Nanobody variants against YxiS

The target is YxiS, a protein from Aneurinibacillus, and the sequence used here may be a single domain of it. The site is mostly helical, with a broad nonpolar surface and several acidic side chains in and near the adjoining loops.

Target sequence: MKEKKKVLEQKVTEIYKQDTNAMVLVFAQWCINHGLDPVSVYEEAYPEQTIPVELKSMLALTVPKEEAGDIALEMLMNVLLAFDNECLAAVVQQKAEAIKKR

Starting binder, a nanobody (VHH) of 122 residues: EVQLVESGGGLVQPGGSLRLSCAASGFTFSLIMMSWVRQAPGKGLEWIGRIKRDGSTRYNPSLESLVTISRDNSKNTLYLQMNSLRAEDTATYYCARFAVRGLKGGISLFYWGQGTTVTVSS

Predicted starting complex, target first:
């Protein structure tokens, strides 16, 4: 009983971490593809927070934009909102609009 | 093998309602956040919303008053209830799970099925 509940809780935690890491990786790569610093964009959205370990870890897994596939803004926005990152989504939208005007 | 099979689409009159279903297999459905997306003819993908394992939902604000997502974990089934349908709601509807396979070449952010088509017309 207690051990089955503990295993389930560990599995749920691991799935959450995998999804969070994947979302952060896509965010970071989108920034790189558009010449933006993911840390700076994150700090703009959350100025009172320290940079999360997840962002630091995922930056190591990004690739140069020349090697990356395109990441559609709409898909990134959907993922950020699905994971309740409204502030980050808003800053991403602002940056995308600024790029479009250039 | 992960499989998502949408059903319940068809022809419906404006103002009508429709409930779509998604049968899931090949993964532990009860632990996974699930989403609905749609694509109107000639348009890009539009996110409808998502439902977490605990049943909490979040919707595209433009659709929030028209849609309800639910799940039955005992049946591995995801649902989309749509009300007050309009012609612009004509689209192919997909259930999806977030899955990133890599950053090089073709990037895929979701795994989804073949979809079910909803046509809103008189």
């Amino acid at each position: 009983m207690k051990e089955k509940k503990k295993v389930l809780e560990q599995k749920v935690t691991e799935i959450y971490k995998q999804d969070t890491n994947a979302m952060v990786l896509v965010f970071a790569q989108w920034c790189i593809n558009h010449g933006l610093d993911p840390v700076s964009v994150y700090e703009e959205a959350y100025p009172e927070q320290t940079i999360p370990v997840e962002l630091k870890s995922m930056l190591a897994l990004t690739v140069p934009k020349e090697e990356a596939g395109d990441i559609a803004l709409e898909m990134l926005m959907n993922v950020l909102l699905a994971f309740d990152n409204e502030c980050l989504a808003a800053v991403v939208q602002q940056k995308a609009e600024a790029i479009k005007k250039r | 093998e992960v499989q998502l099979v949408e059903s319940g689409g068809g022809l419906v009159q404006p103002g009508g309602s429709l409930r779509l279903s998604c049968a899931a297999s090949g993964f532990t459905f009860s632990l996974i956040m699930m989403s609905w997306v749609r694509q109107a003819p000639g348009k890009g993908l539009e996110w409808i919303g998502r439902i977490k394992r605990d049943g909490s939902t979040r919707y595209n604000p433009s659709l929030e008053s028209l849609v309800t997502i639910s799940r039955d974990n005992s049946k591995n089934t995801l649902y989309l209830q749509m009300n007050s349908l309009r012609a612009e709601d004509t689209a192919t509807y997909y259930c999806a799970r977030f899955a990133v396979r890599g950053l090089k070449g073709g990037i895929s952010l979701f795994y989804w099925g073949q979809g079910t088509t909803v046509t809103v017309s008189s």

Numbering runs sequentially along each chain and follows no antibody scheme. All structures and binding outcomes here are predictions from a modelled interface, and none is measured.

In the starting model, the binder's CDR1 lies along the target helix bearing L8, K11 and I15. Basic residues of CDR2 pair with target D84 and E86, and CDR3 covers a nonpolar patch that includes target A22, M23, V26, M75, V79 and F83. Each candidate is made from the incumbent, the best design so far, and compared with it. All changes are in the binder.

The first candidate carries L109N in CDR3 and is predicted to bind far worse. Binder L109 rests against target V26 and M75, whereas the asparagine variant cannot be placed on the target with confidence. A polar amide probably gains little on this greasy surface in return for the water it must shed. The starting design remains the incumbent.

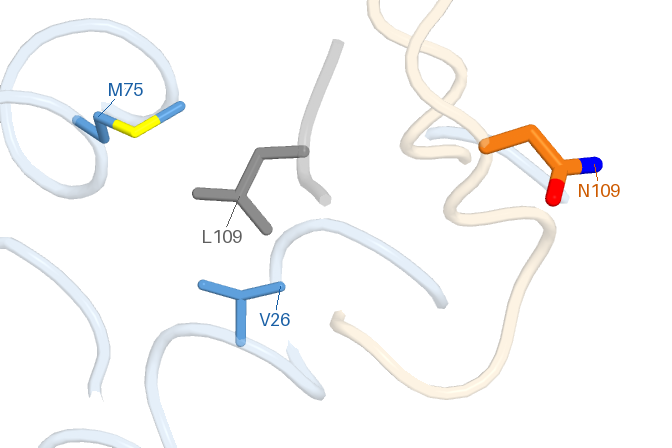
L109N overlaid on the incumbent's pose, with the old side chain in gray, the new one in orange, and target V26 and M75 in blue. Each close-up shows one of several predicted models, with close polar atoms joined by dashes; the description keeps to bonds found in a majority of the models.

R53I in CDR2 gives a poorer predicted binder and is not kept. The arginine touches target V12, and the variant has no reliable pose. Isoleucine would seem a natural neighbor for valine, so the contacts do not explain the loss.

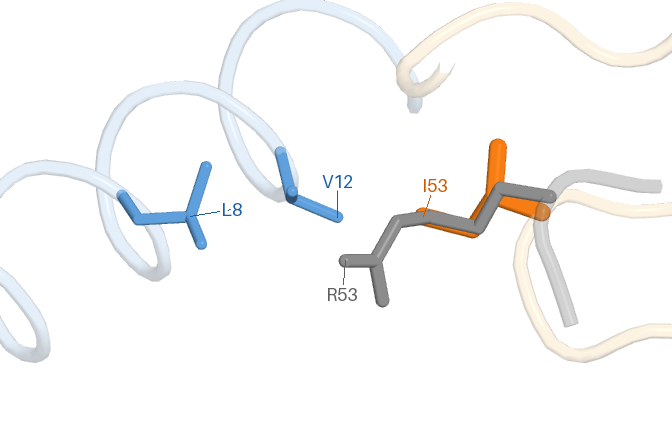
R53I beside target L8 and V12.

Together, I32N in CDR1 and K104Y in CDR3 are expected to reduce affinity sharply. In the incumbent, I32 lies against target I15 and K104 against target V63, but the variant's placement is too uncertain to read new contacts. Asparagine may spoil a nonpolar pairing, or a rigid ring may fit badly where lysine can bend. The two effects cannot be separated here, and both changes are dropped.

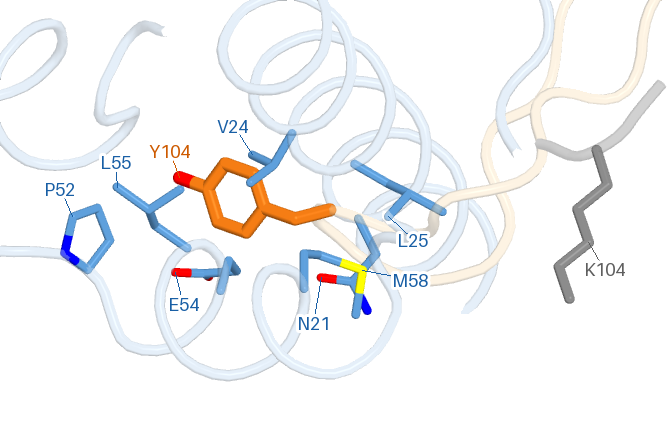
K104Y laid onto the incumbent's pose, with target residues including N21, V24, L25, L55 and M58.

With L103I in CDR3, predicted affinity is about the same. Leucine contacts target L25, and isoleucine keeps that contact while also reaching target Q29. The two side chains match in size and nonpolar character, which probably makes them interchangeable here. The added contact brings no clear benefit, so L103 stays.

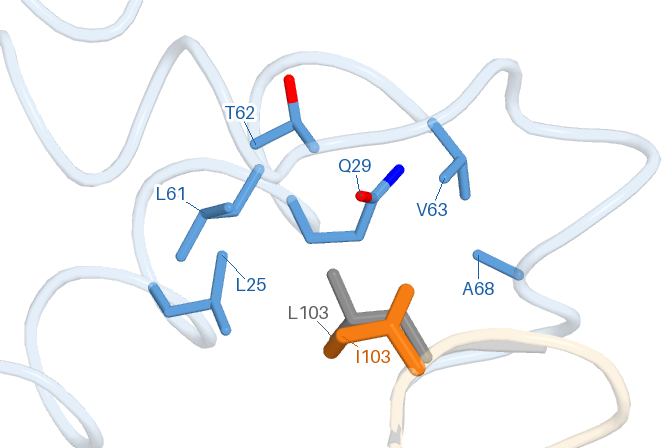
L103I among target L25, Q29, L61, T62, V63 and A68.

The candidate with F98M in CDR3 is much less likely to bind, by the model. Binder F98 sits among target A22, M23, V79 and F83, bridging two helical stretches, and no dependable complex emerges with methionine. Since methionine is also nonpolar, the result suggests that the ring's bulk and flat shape matter, perhaps including its aromatic contact with target F83. F98 is retained.

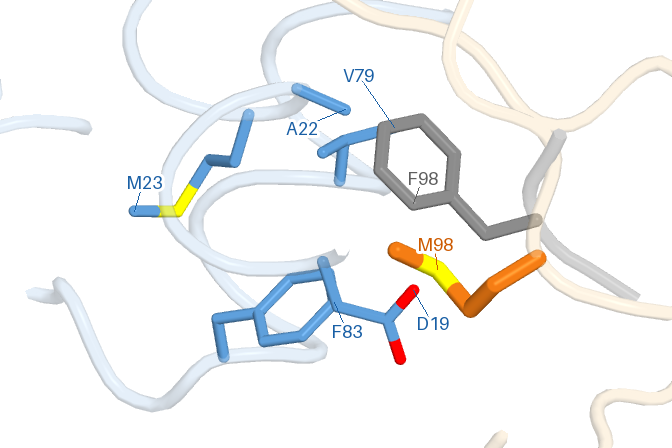
F98M superimposed on the incumbent's pose, with target D19, A22, M23, V79 and F83.

Combining I32Y in CDR1 with R58K in CDR2 gives a better predicted binder. Tyrosine lies against target I15, as isoleucine does. Lysine keeps the salt bridges to target D84 and E86 but lacks arginine's hydrogen bond to the backbone of target L81. The broader ring may cover I15 better, or lysine may sit more comfortably by the acids, but neither change is tested alone. Both are carried forward in the new incumbent.

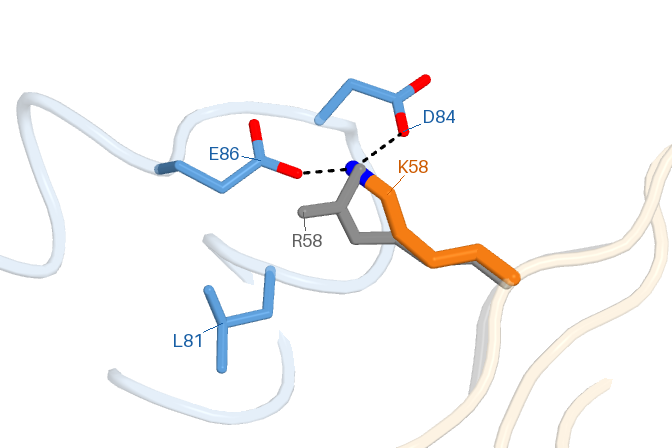
R58K near target L81, D84 and E86.

R53P in CDR2 is expected to enhance affinity. Proline keeps the contact with target V12, and other parts of the interface shift: binder K52 gains contact with target Y16, binder K104 reaches target E67, and binder L31 leaves target L8. Nonpolar character alone is an unlikely cause, given the result with isoleucine at this position. Proline restricts the backbone and may hold the loop in a more suitable shape. This candidate becomes the incumbent, carrying I32Y, R53P and R58K.

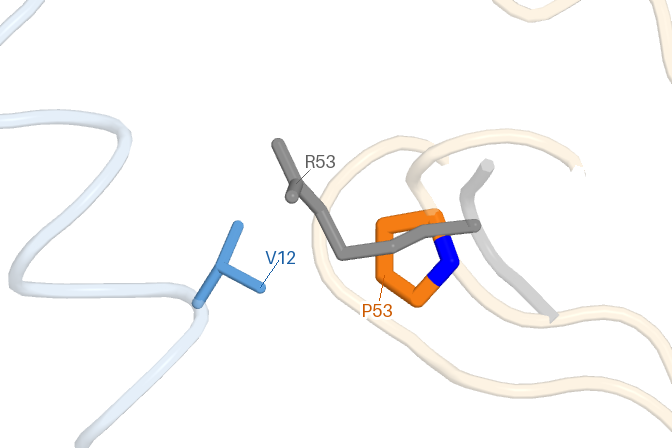
R53P next to target V12.

With Y32N in CDR1, predicted affinity is far lower. The tyrosine rests on target I15, while asparagine only grazes target I15 and D19. Elsewhere, binder G105 gains a backbone-to-backbone hydrogen bond with target E67, and binder K104 no longer lies against that residue. As a lone change, this suggests that position 32 needs enough nonpolar surface to cover I15, which both isoleucine and tyrosine offer. Y32 stays.

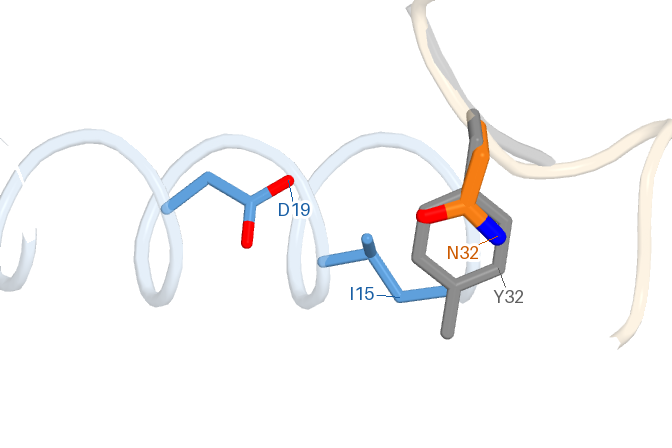
Y32N with target I15 and D19.

A candidate pairing M33W in CDR1 with L103Q in CDR3 is predicted to bind much worse. In the incumbent, M33 touches target A82 and F83, while L103 meets target L25 and Q29 and forms a main-chain hydrogen bond with target G69. The variant has no trustworthy placement. Tryptophan could be too large for its space, and glutamine too polar for L25, so either or both may be responsible. Neither is kept.

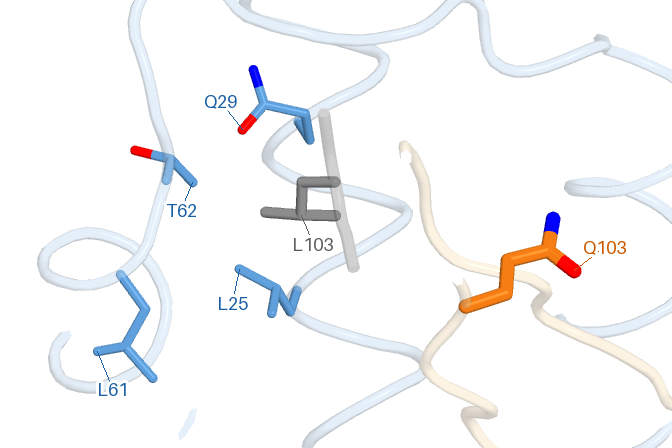
L103Q overlaid on the incumbent's pose, beside target L25, Q29, L61 and T62.

Y32N in CDR1 together with R50S in CDR2 makes a far poorer predicted binder. The incumbent has Y32 against target I15, and its R50 lies on target A82, hydrogen-bonds to that residue's backbone and forms a salt bridge with target D84. The variant's contacts cannot be modelled reliably. Serine lacks arginine's reach and charge, but Y32N alone already causes a large predicted loss, so the cost of R50S is unknown. The incumbent stands.

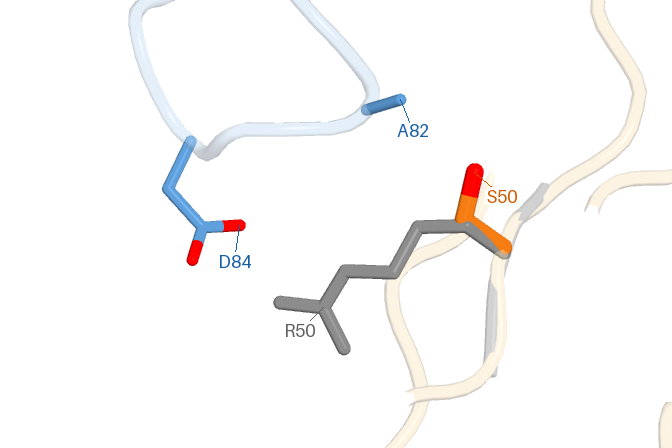
R50S laid onto the incumbent's pose, near target A82 and D84.

L109N, now made in the incumbent that carries Y32, P53 and K58, is expected to reduce affinity greatly. The leucine still contacts target V26 and M75, and the asparagine variant again finds no convincing position. The gains elsewhere apparently do not make up for a polar residue on this patch, and L109 is retained.

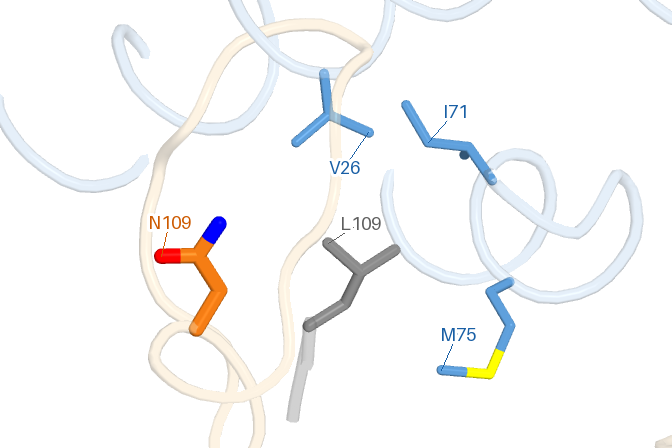
L109N superimposed on the incumbent's pose, with target V26, I71 and M75.

With F98I and L109E, both in CDR3, the design is far less likely to bind, by the model. The incumbent's F98 contacts target D19, A22, M23, V79 and F83, and its L109 covers target V26 and M75. No reliable pose is available for the variant. Isoleucine gives up the aromatic ring and glutamate brings a charge to a nonpolar surface, either of which could account for the loss. Both changes are discarded.

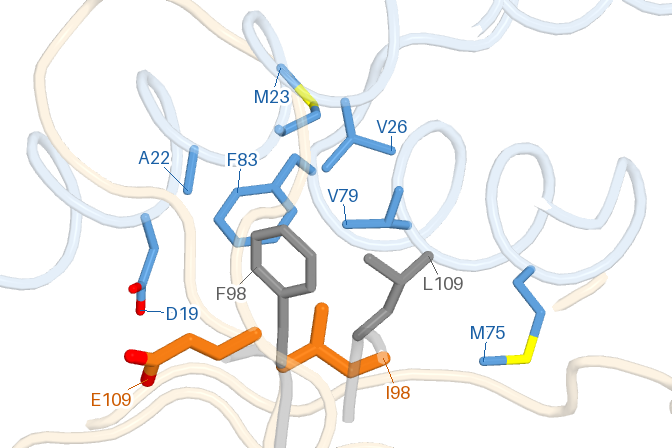
F98I and L109E overlaid on the incumbent's pose, among target residues including A22, M23, V26, M75, V79 and F83.

L31Y in CDR1 is predicted to bind about as well as the incumbent. Leucine lies against target K11 and I15, and tyrosine keeps both while extending to target L8. There seems to be room for a larger side chain here but little reward for it, so L31 stays.

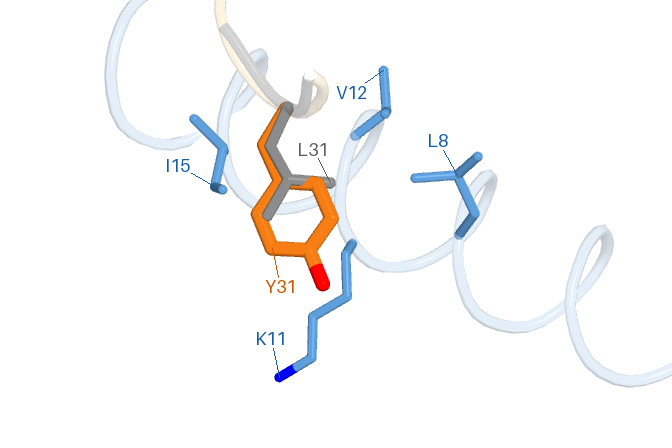
L31Y along target L8, K11, V12 and I15.

For K58L in CDR2 combined with F110L in CDR3, predicted affinity is much lower. Binder K58 pairs with target D84 and E86, and binder F110 sits against target M75 and V79. Where the variant would sit is unclear. Leucine cannot form salt bridges at position 58 and offers less surface than phenylalanine at position 110, so both changes are plausible causes. Neither is carried forward.

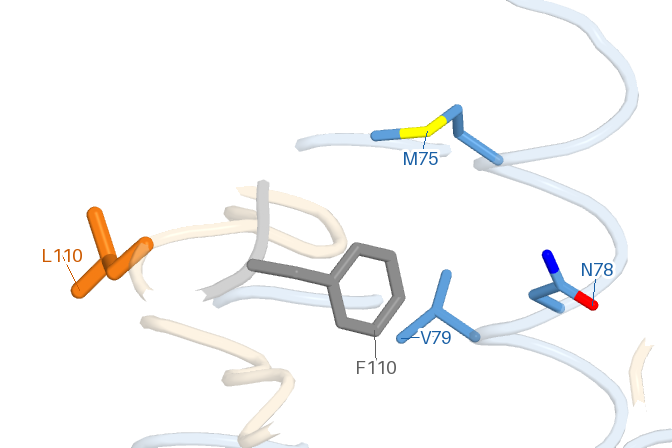
F110L laid onto the incumbent's pose, with target M75, N78 and V79.

The candidate with K58H in CDR2 and F98E in CDR3 is a much poorer predicted binder, and its pose is unresolved. Histidine is shorter than lysine and mostly uncharged at neutral pH, so it is probably a weaker partner for target D84 and E86. Glutamate would put a negative charge where the ring meets target A22, M23, V79 and F83, close to the target's own acidic D19. The share of each change is unknown, and the incumbent remains.

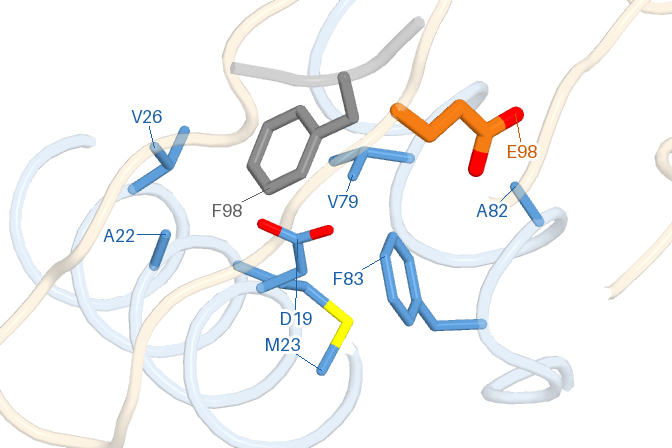
F98E superimposed on the incumbent's pose, among target D19, A22, M23, V26, V79, A82 and F83.

L31D in CDR1 with K58R in CDR2 is predicted to bind far worse. Aspartate still touches target I15 and replaces leucine's close packing against target K11 with a salt bridge. Arginine keeps the salt bridges to target D84 and E86 and also rests against both. These contacts look favorable and do not explain the result. Stripping water from a carboxylate beside I15 may cost more than the salt bridge returns, but the return to arginine may also contribute. Both changes are dropped.

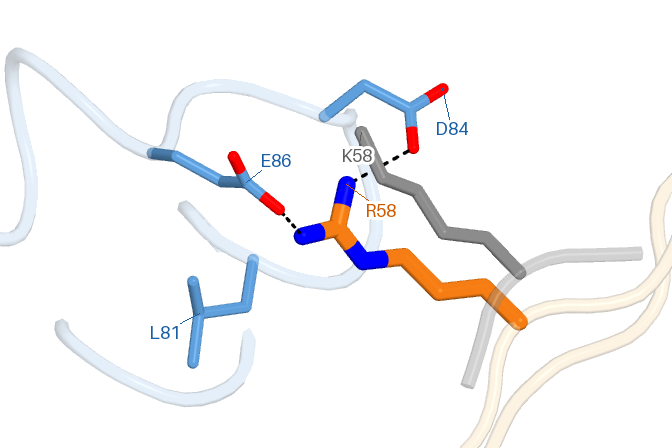
K58R near target L81, D84 and E86.

L31I in CDR1 leaves predicted affinity essentially unchanged. Isoleucine keeps the contact with target I15 and trades target K11 for L8 and V12. Along with the tyrosine result, this suggests that several shapes of largely nonpolar side chain serve about equally well against this helix. L31 is kept.

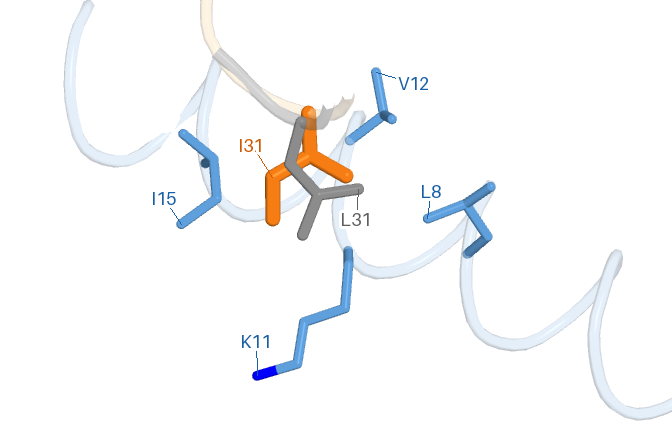
L31I along target L8, K11, V12 and I15.

The best design overall carries I32Y, R53P and R58K. It is predicted to bind far better than the starting design, although its interface is modelled with only moderate confidence.

Final sequence: EVQLVESGGGLVQPGGSLRLSCAASGFTFSLYMMSWVRQAPGKGLEWIGRIKPDGSTKYNPSLESLVTISRDNSKNTLYLQMNSLRAEDTATYYCARFAVRGLKGGISLFYWGQGTTVTVSS

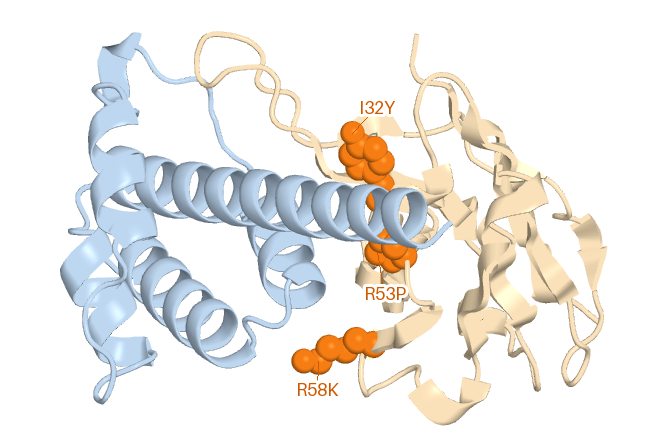
The whole final complex, with the target in pale blue, the binder in pale orange, and the changed side chains Y32, P53 and K58 as orange spheres.

Against this target, the predictions favor a binder that covers the nonpolar helical surface and meets the nearby acids with positive charge. The clearest preferences, each supported by a single change, are an aromatic ring at binder position 98, a nonpolar side chain such as leucine at 109, and a sizeable residue such as tyrosine at 32 to cover target I15. Proline is the best of the residues tried at 53. Binder M33 and F110 extend the nonpolar contact, while R50, K52 and K58 pair with target D84, and K58 also with E86, though none of these five is changed in isolation.

There is more freedom at binder position 31, where leucine, isoleucine and tyrosine fare alike, and at 103, which accepts leucine or isoleucine. The predictions argue against asparagine at 32 or 109 and against giving up the ring at 98, even for a nonpolar methionine. On the less direct evidence of paired changes, they also argue against placing acidic side chains on the nonpolar surface or removing positive charge opposite target D84 and E86.